Interviewer: How does a nanobody grip a mostly helical surface where exposed hydrophobic side chains lie among charged ones? That is the problem at this site on an adenine-specific DNA methyltransferase.

The target sequence is: MAHLAEEMIRMNRKKQEEIRGFLAWLEDFIGAGVDDLSNKTKVQAYYEIEFPELLAVLKKKKRKLACDPSRRAFGEDLRREYSATVEKLAPLLLRIGEVDRLIDAIVYRLYGLTAEEVAIVEGSLS

The starting nanobody is: QVQLVESGGGVVQPGRSLRLSCAASGSISYSLGLGWYRQAPGKQRELVASIDVVLEETNYADSVKGRFTISRDNSKNTMYLQMNSLKPEDTAVYYCYAKIVRLIRGRRPEADDYWGQGTQVTVSS

Co-folded model of the target and the binder:
């Protein structure tokens, strides 16, 4: 039987490596630290938002940046890099979700949860 | 929409080799998984070999370990099954399979299952 916890650790490492790579590129691209932005939470979780929202977040902080985020080339380069990282992350995010649900099902079985009890627990996460 | 087309099947003598190919009409580089299944007459479809693309691991049915090898060439959007030391019990229709990620705007990514039409492999003396 595959060790689901070990697989989850490996997948989360791959996820974090890709995120760190994009954020490192982004900091170089904008000439500013992401941790120095007041809206850093959205930037750190960029893969949870659409590209126009990411661009808007950066435009709101343009005074912190070493470049002009309203320039066309900025938006084009950002979109290219954003699309690349989201494409790489999508299979990881789906697989992490699948494994996480599988782990939850094993835990529910071990604690004797009924299908009704599982539905209650999972309904608050929709 | 991705289409999968198998080729390379045929009739061979026991102990011989065949190489199956599966050409995809779209990218398979960032799929969740790729695989080969087979179905003999009167039996259920069974997994033969698979690639877990996320974890970069291959898996084989016990009956084919050491004889069959799954591989892929992302630049050609093609996966392969090298079948060595073929036995009569390998006779089946072989199907390629892919689970490919679809990005949905404003939603979580989803995956779709795709199957080929199948190619016949017959091993008889």
């Amino acid at each position: 039987m595959a060790h689901l916890a070990e697989e989850m650790i490996r997948m989360n490492r791959k996820k974090q490596e890709e995120i760190r790579g994009f954020l490192a590129w982004l900091e170089d691209f904008i000439g500013a630290g992401v941790d120095d932005l007041s809206n850093k939470t959205k930037v750190q979780a960029y893969y949870e938002i659409e590209f126009p929202e990411l661009l808007a977040v950066l435009k709101k902080k343009k005074r912190k940046l070493a470049c002009d985020p309203s320039r066309r080339a900025f938006g084009e380069d950002l979109r290219r890099e954003y699309s690349a990282t989201v494409e790489k992350l999508a299979p990881l995010l789906l697989r992490i979700g699948e494994v996480d649900r599988l782990i939850d099902a094993i835990v529910y079985r071990l604690y004797g949860l009924t299908a009704e009890e599982v539905a209650i627990v999972e309904g608050s996460l929709s | 929409q991705v289409q999968l087309v198998e080729s390379g099947g045929g009739v061979v003598q026991p102990g011989r080799s065949l190489r199956l190919s599966c050409a995809a009409s779209g990218s398979i580089s960032y799929s969740l998984g790729l695989g080969w299944y087979r179905q003999a007459p009167g039996k259920q479809r069974e997994l033969v070999a698979s690639i877990d693309v996320v974890l970069e691991e291959t898996n084989y049915a016990d009956s084919v370990k050491g004889r069959f090898t799954i591989s892929r060439d992302n630049s050609k959007n093609t996966m392969y099954l090298q079948m060595n030391s073929l036995k009569p019990e390998d006779t089946a229709v072989y199907y390629c399979y892919a689970k490919i990620v679809r990005l949905i705007r404003g939603r979580r990514p989803e995956a779709d299952d795709y199957w080929g039409q199948g190619t016949q492999v017959t091993v008889s003396s």

Designer: It has to cover the hydrophobic patches without leaving charges buried and unpaired. All the structures and binding outcomes here are computational estimates, with nothing measured. Positions count sequentially along each chain, not by an antibody scheme.

Interviewer: What comes of changing the binder's L to W at both positions 32 and 55?

Designer: L32, in CDR1, rests against target P91 and L94. L55, in CDR2, lies against target E7 and R10, and its backbone hydrogen-bonds to R10. The pair is expected to hurt. No reliable pose emerges, so crowding by tryptophan is only a guess.

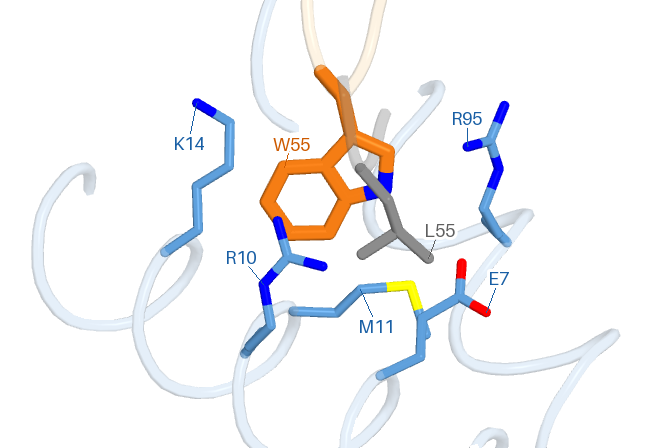
L to W at position 55 near target E7, R10, M11, K14 and R95, with the old side chain gray, the new one orange and target residues blue. Here and below, any dashes link polar atoms that lie close in one sampled model; the text goes by what most predictions agree on, which may be fewer bonds.

Interviewer: How about Y to W at position 30, L to H at 55 and P to Y at 109?

Designer: Besides L55, this alters Y30, which touches target E87, and CDR3's P109, which meets target A90 and L94. Predicted affinity is far lower. The binder's placement is uncertain, leaving no contacts to explain why.

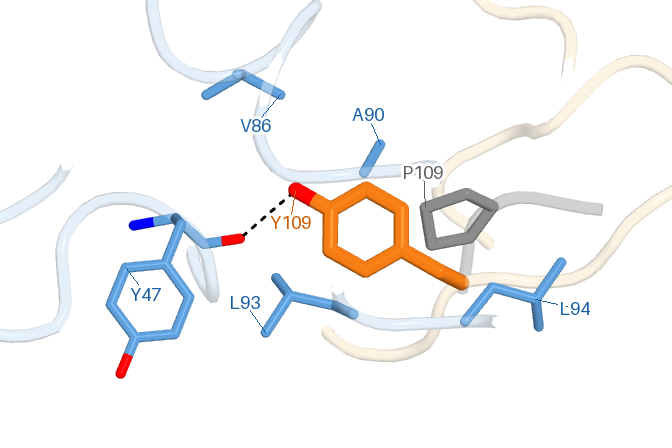
P to Y at position 109, with target Y47, V86, A90, L93 and L94.

Interviewer: And V to I at position 54, L to F at 55 and E to R at 110?

Designer: V54 nestles among target M11, P91 and R95, next to L55, while E110 grazes target L94. These are expected to hurt badly, and the complex cannot be modelled with confidence. Enlarging adjacent CDR2 residues might overfill the space.

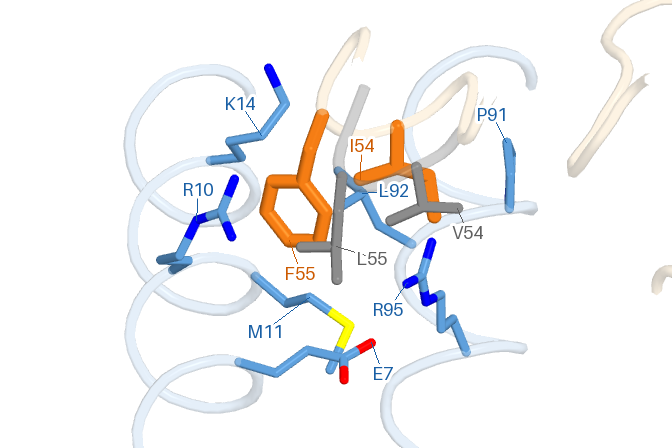
V to I at position 54 and L to F at 55, amid target E7, R10, M11, K14, P91, L92 and R95.

Interviewer: Suppose we take L to E at position 55 with A to S at 111?

Designer: L55 sits by target E7 and R10, and A111 just brushes target L94. Predicted affinity is much lower, again without a trustworthy pose. Glutamate could pair with R10, but it also sacrifices hydrophobic surface and may repel E7.

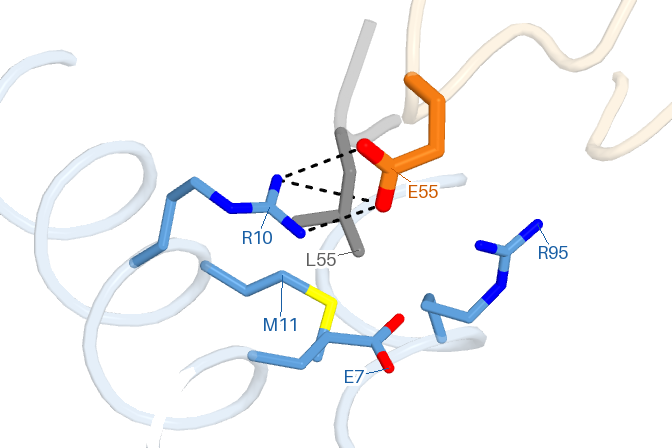
L to E at position 55, beside target E7, R10, M11 and R95.

Interviewer: What about L to K at position 32, R to Y at 105 and P to A at 109?

Designer: L32 and P109 both touch target L94, and R105 skims target E50. This combination is expected to hurt severely. A charge against a hydrophobic patch could be costly, though no dependable pose supports that inference.

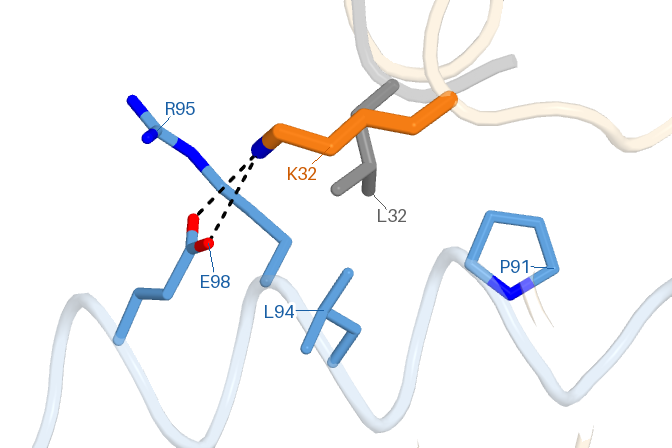
L to K at position 32, near target P91, L94, R95 and E98.

Interviewer: Take Y to H at position 30, S to A at 31 and R to N at 107.

Designer: Y30 meets target E87, S31 grazes target P91, and R107 has no lasting partner. Predicted affinity is higher, and this becomes the working design. H30 reaches target K88 as well as E87, while A31 remains marginal. N107 hydrogen-bonds to target Y82 and the backbone of Y47 and I49, and lies against Y47, E48 and E50. Its short amide plausibly suits those polar groups, but the substitutions share the credit.

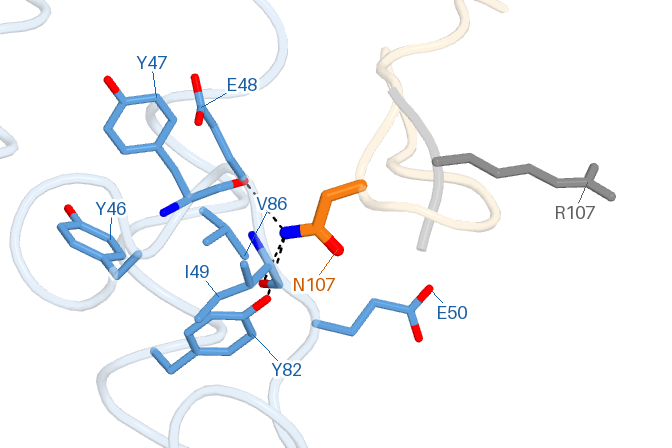
R to N at position 107, with the old binder laid onto the new pose, near target Y46, Y47, E48, I49, E50, Y82 and V86.

Interviewer: From there, what does L to V at position 32 do alone?

Designer: In the working design, L32 contacts target P91 and R95. The substitution is expected to help, and it carries forward. V32 keeps those contacts and adds target L94. Binder K99 gains a salt bridge to target E98 and A111 settles against L94, although H30 loses target K88 and N107 loses E50. The smaller hydrophobic side chain probably lets the helix sit more snugly.

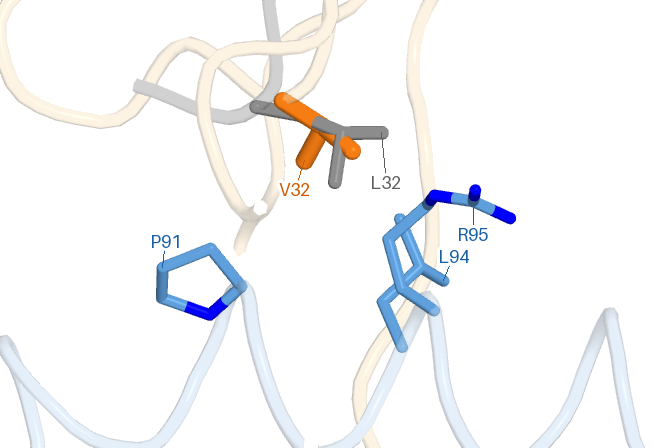
L to V at position 32, against target P91, L94 and R95.

Interviewer: How does G to L at position 106 fare with P to Y at 109?

Designer: The G106 backbone hydrogen-bonds to target E50, and P109 now leans on target L93 and L94. Predicted affinity is far lower. L106 trades that bond for contact with target I49 and E50, and Y109 adds target A90. However, V32 loses target L94 and R95, and the K99 bridge breaks. Replacing glycine and proline may reshape CDR3 and shift the binder.

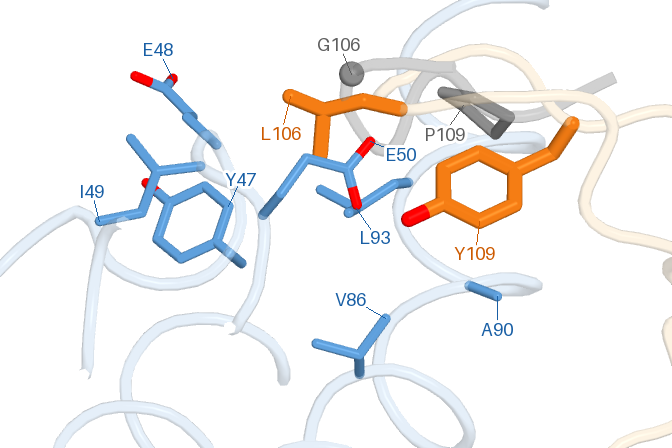
G to L at position 106 and P to Y at 109, with target Y47, E48, I49, E50, V86, A90 and L93.

Interviewer: What happens with K to R at position 99 and I to L at 100?

Designer: K99 pairs with target E98, while I100 has no consistent target contact. Together they are expected to help, and both join the working design. R99 keeps the bridge, L100 stays uninvolved, and H30 regains target K88. Arginine's broad charged group may engage the glutamate better, but its effect is not separated from that of L100.

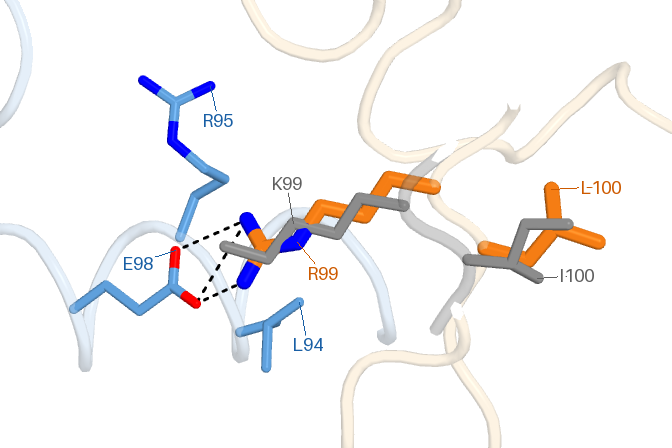
K to R at position 99 and I to L at 100, near target L94, R95 and E98.

Interviewer: And E to N at position 57, P to Y at 109 and A to S at 111?

Designer: E57 forms a salt bridge with target R10 but lies near the like-charged E7. P109 touches target L93 and L94, and A111 grazes L94. Predicted affinity is lower. N57 hardly reaches R10, Y109 adds target A90, and S111 stays peripheral. Binder N107 gains contacts with target E48 and I49 but loses its bond to Y82, while L103 leaves target A90 and G106 releases E50. Both the lost bridge and the rearranged loop could contribute.

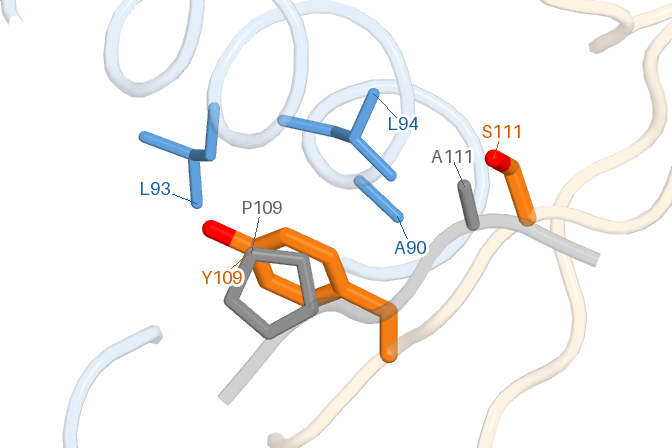
P to Y at position 109 and A to S at 111, by target A90, L93 and L94.

Interviewer: Consider V to I at position 32, L to Y at 55 and E to Y at 56.

Designer: V32 meets target P91, L94 and R95, L55 now covers target E7, R10 and M11, and E56 pairs with target K14. The set is expected to hurt greatly. I32 loses P91, and Y56 finds no stable partner. Y55 retains its neighbours but swaps the R10 hydrogen bond for one to E7's backbone. Binder V54 gains a backbone bond to K14 and loses target L92. The added bulk may disturb a close fit.

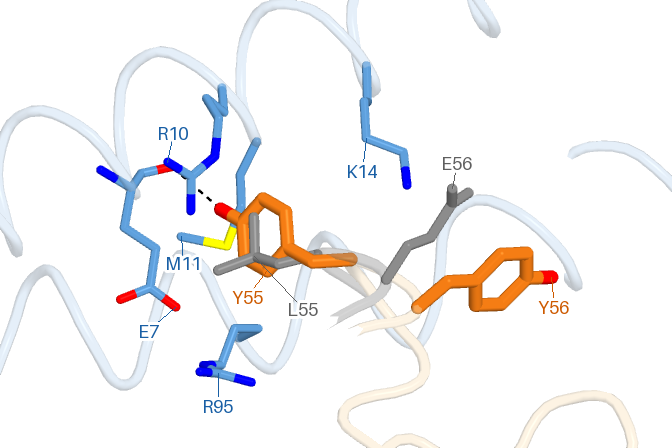
L to Y at position 55 and E to Y at 56, with target E7, R10, M11, K14 and R95.

Interviewer: What of I to T at position 104?

Designer: I104 makes no regular contact with the target. Predicted affinity is about the same, so the working design stands. T104 also stays clear, which probably explains the tolerance.

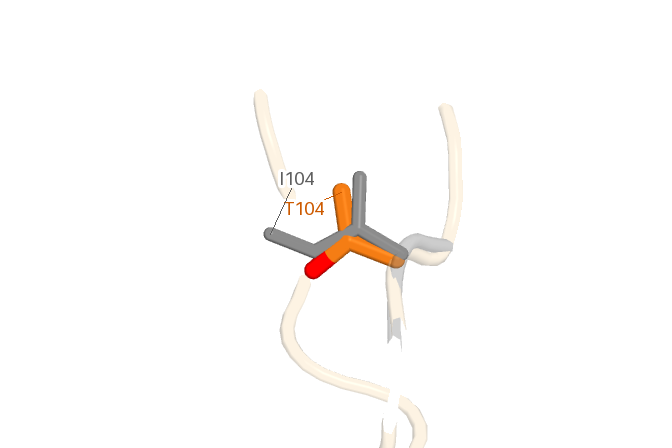
I to T at position 104, with no target residue close enough to draw.

Interviewer: And E to D at position 56 by itself?

Designer: E56 makes the salt bridge to target K14. The substitution is expected to make little difference and is not kept. The shorter D56 loses that bridge, suggesting it contributes little, perhaps because water competes for the charges.

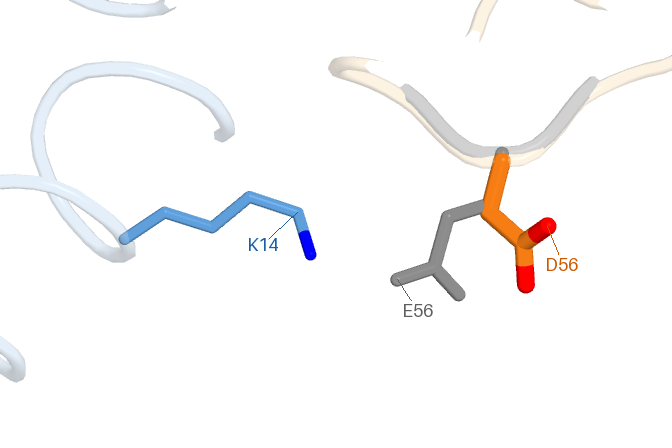
E to D at position 56, near target K14.

Interviewer: How about L to P at position 55 with R to K at 105?

Designer: L55 covers target E7, R10 and M11, and R105 skims target E50. This variant is expected to hurt. K105 remains marginal, but P55 keeps only a glancing touch on E7. Binder V32 and D52 lose target R95, and E56 loses K14. Proline has no backbone NH and restricts the chain, so it may distort CDR2.

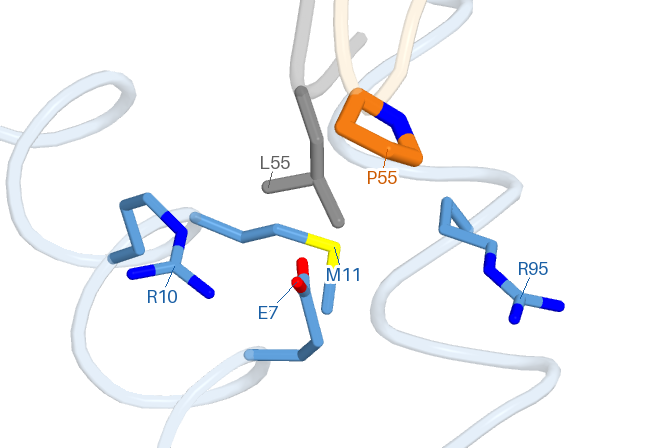
L to P at position 55, beside target E7, R10, M11 and R95.

Interviewer: What if E to D at position 56 and I to T at 104 accompany R to E at 105?

Designer: E56 pairs with target K14, I104 is free, and R105 brushes target E50. Predicted affinity is essentially unchanged, and the working design stays. D56 and T104 lack steady partners, E105 still grazes E50, and binder V101 loses target L94. Position 105 seems too peripheral for its charge to matter much.

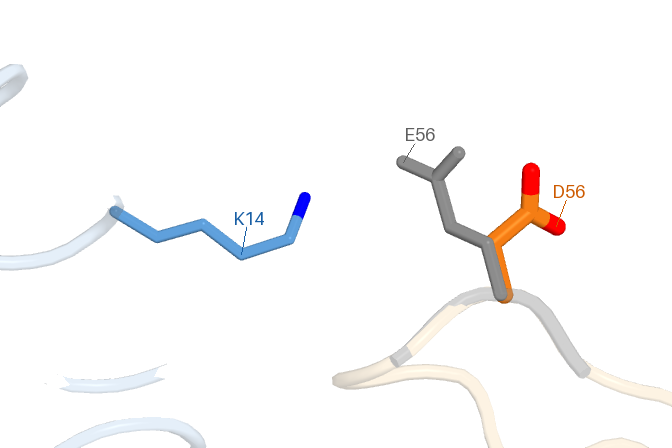
E to D at position 56, shown with target K14.

Interviewer: Which design comes out best overall?

Designer: The one carrying H30, A31, V32, R99, L100 and N107. Its predicted affinity is far higher than the starting nanobody's, and its interface is confidently modelled.

Its sequence is: QVQLVESGGGVVQPGRSLRLSCAASGSISHAVGLGWYRQAPGKQRELVASIDVVLEETNYADSVKGRFTISRDNSKNTMYLQMNSLKPEDTAVYYCYARLVRLIRGNRPEADDYWGQGTQVTVSS

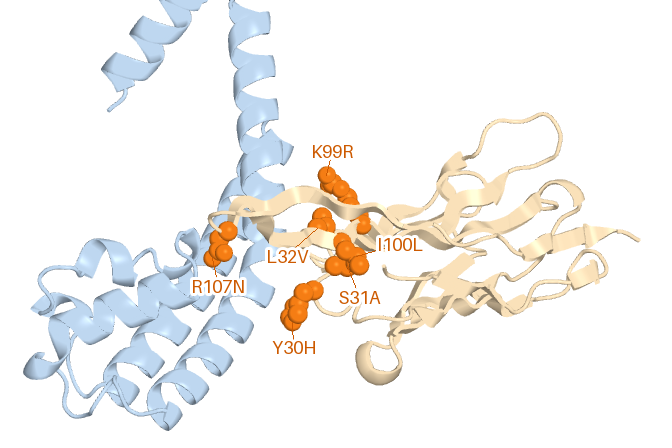
The whole final complex, with the target pale blue, the binder pale orange and side chains that differ from the start as orange spheres.

Interviewer: So what does this target want from a binder?

Designer: The predictions favor compact hydrophobic side chains along the target helix from V86 to R95, supplied by binder V32, V54, V101, L103 and P109. Valine at 32 has the most direct support. Binder L55 covers target E7, R10 and M11.

Around that core, the favored design pairs binder D52 with target R95, E57 with R10 and R99 with E98. H30 meets target E87 and K88, while G106 and the small amide of N107 hydrogen-bond around target Y47 to E50, with N107 also reaching Y82.

The predictions argue against bulk or charge at binder position 32 and against replacing L55 or P109, though those substitutions always come with others. Binder positions 56, 104 and 105 look more forgiving. Above all, avoid adding a local contact at the expense of the fit across the rest of the site.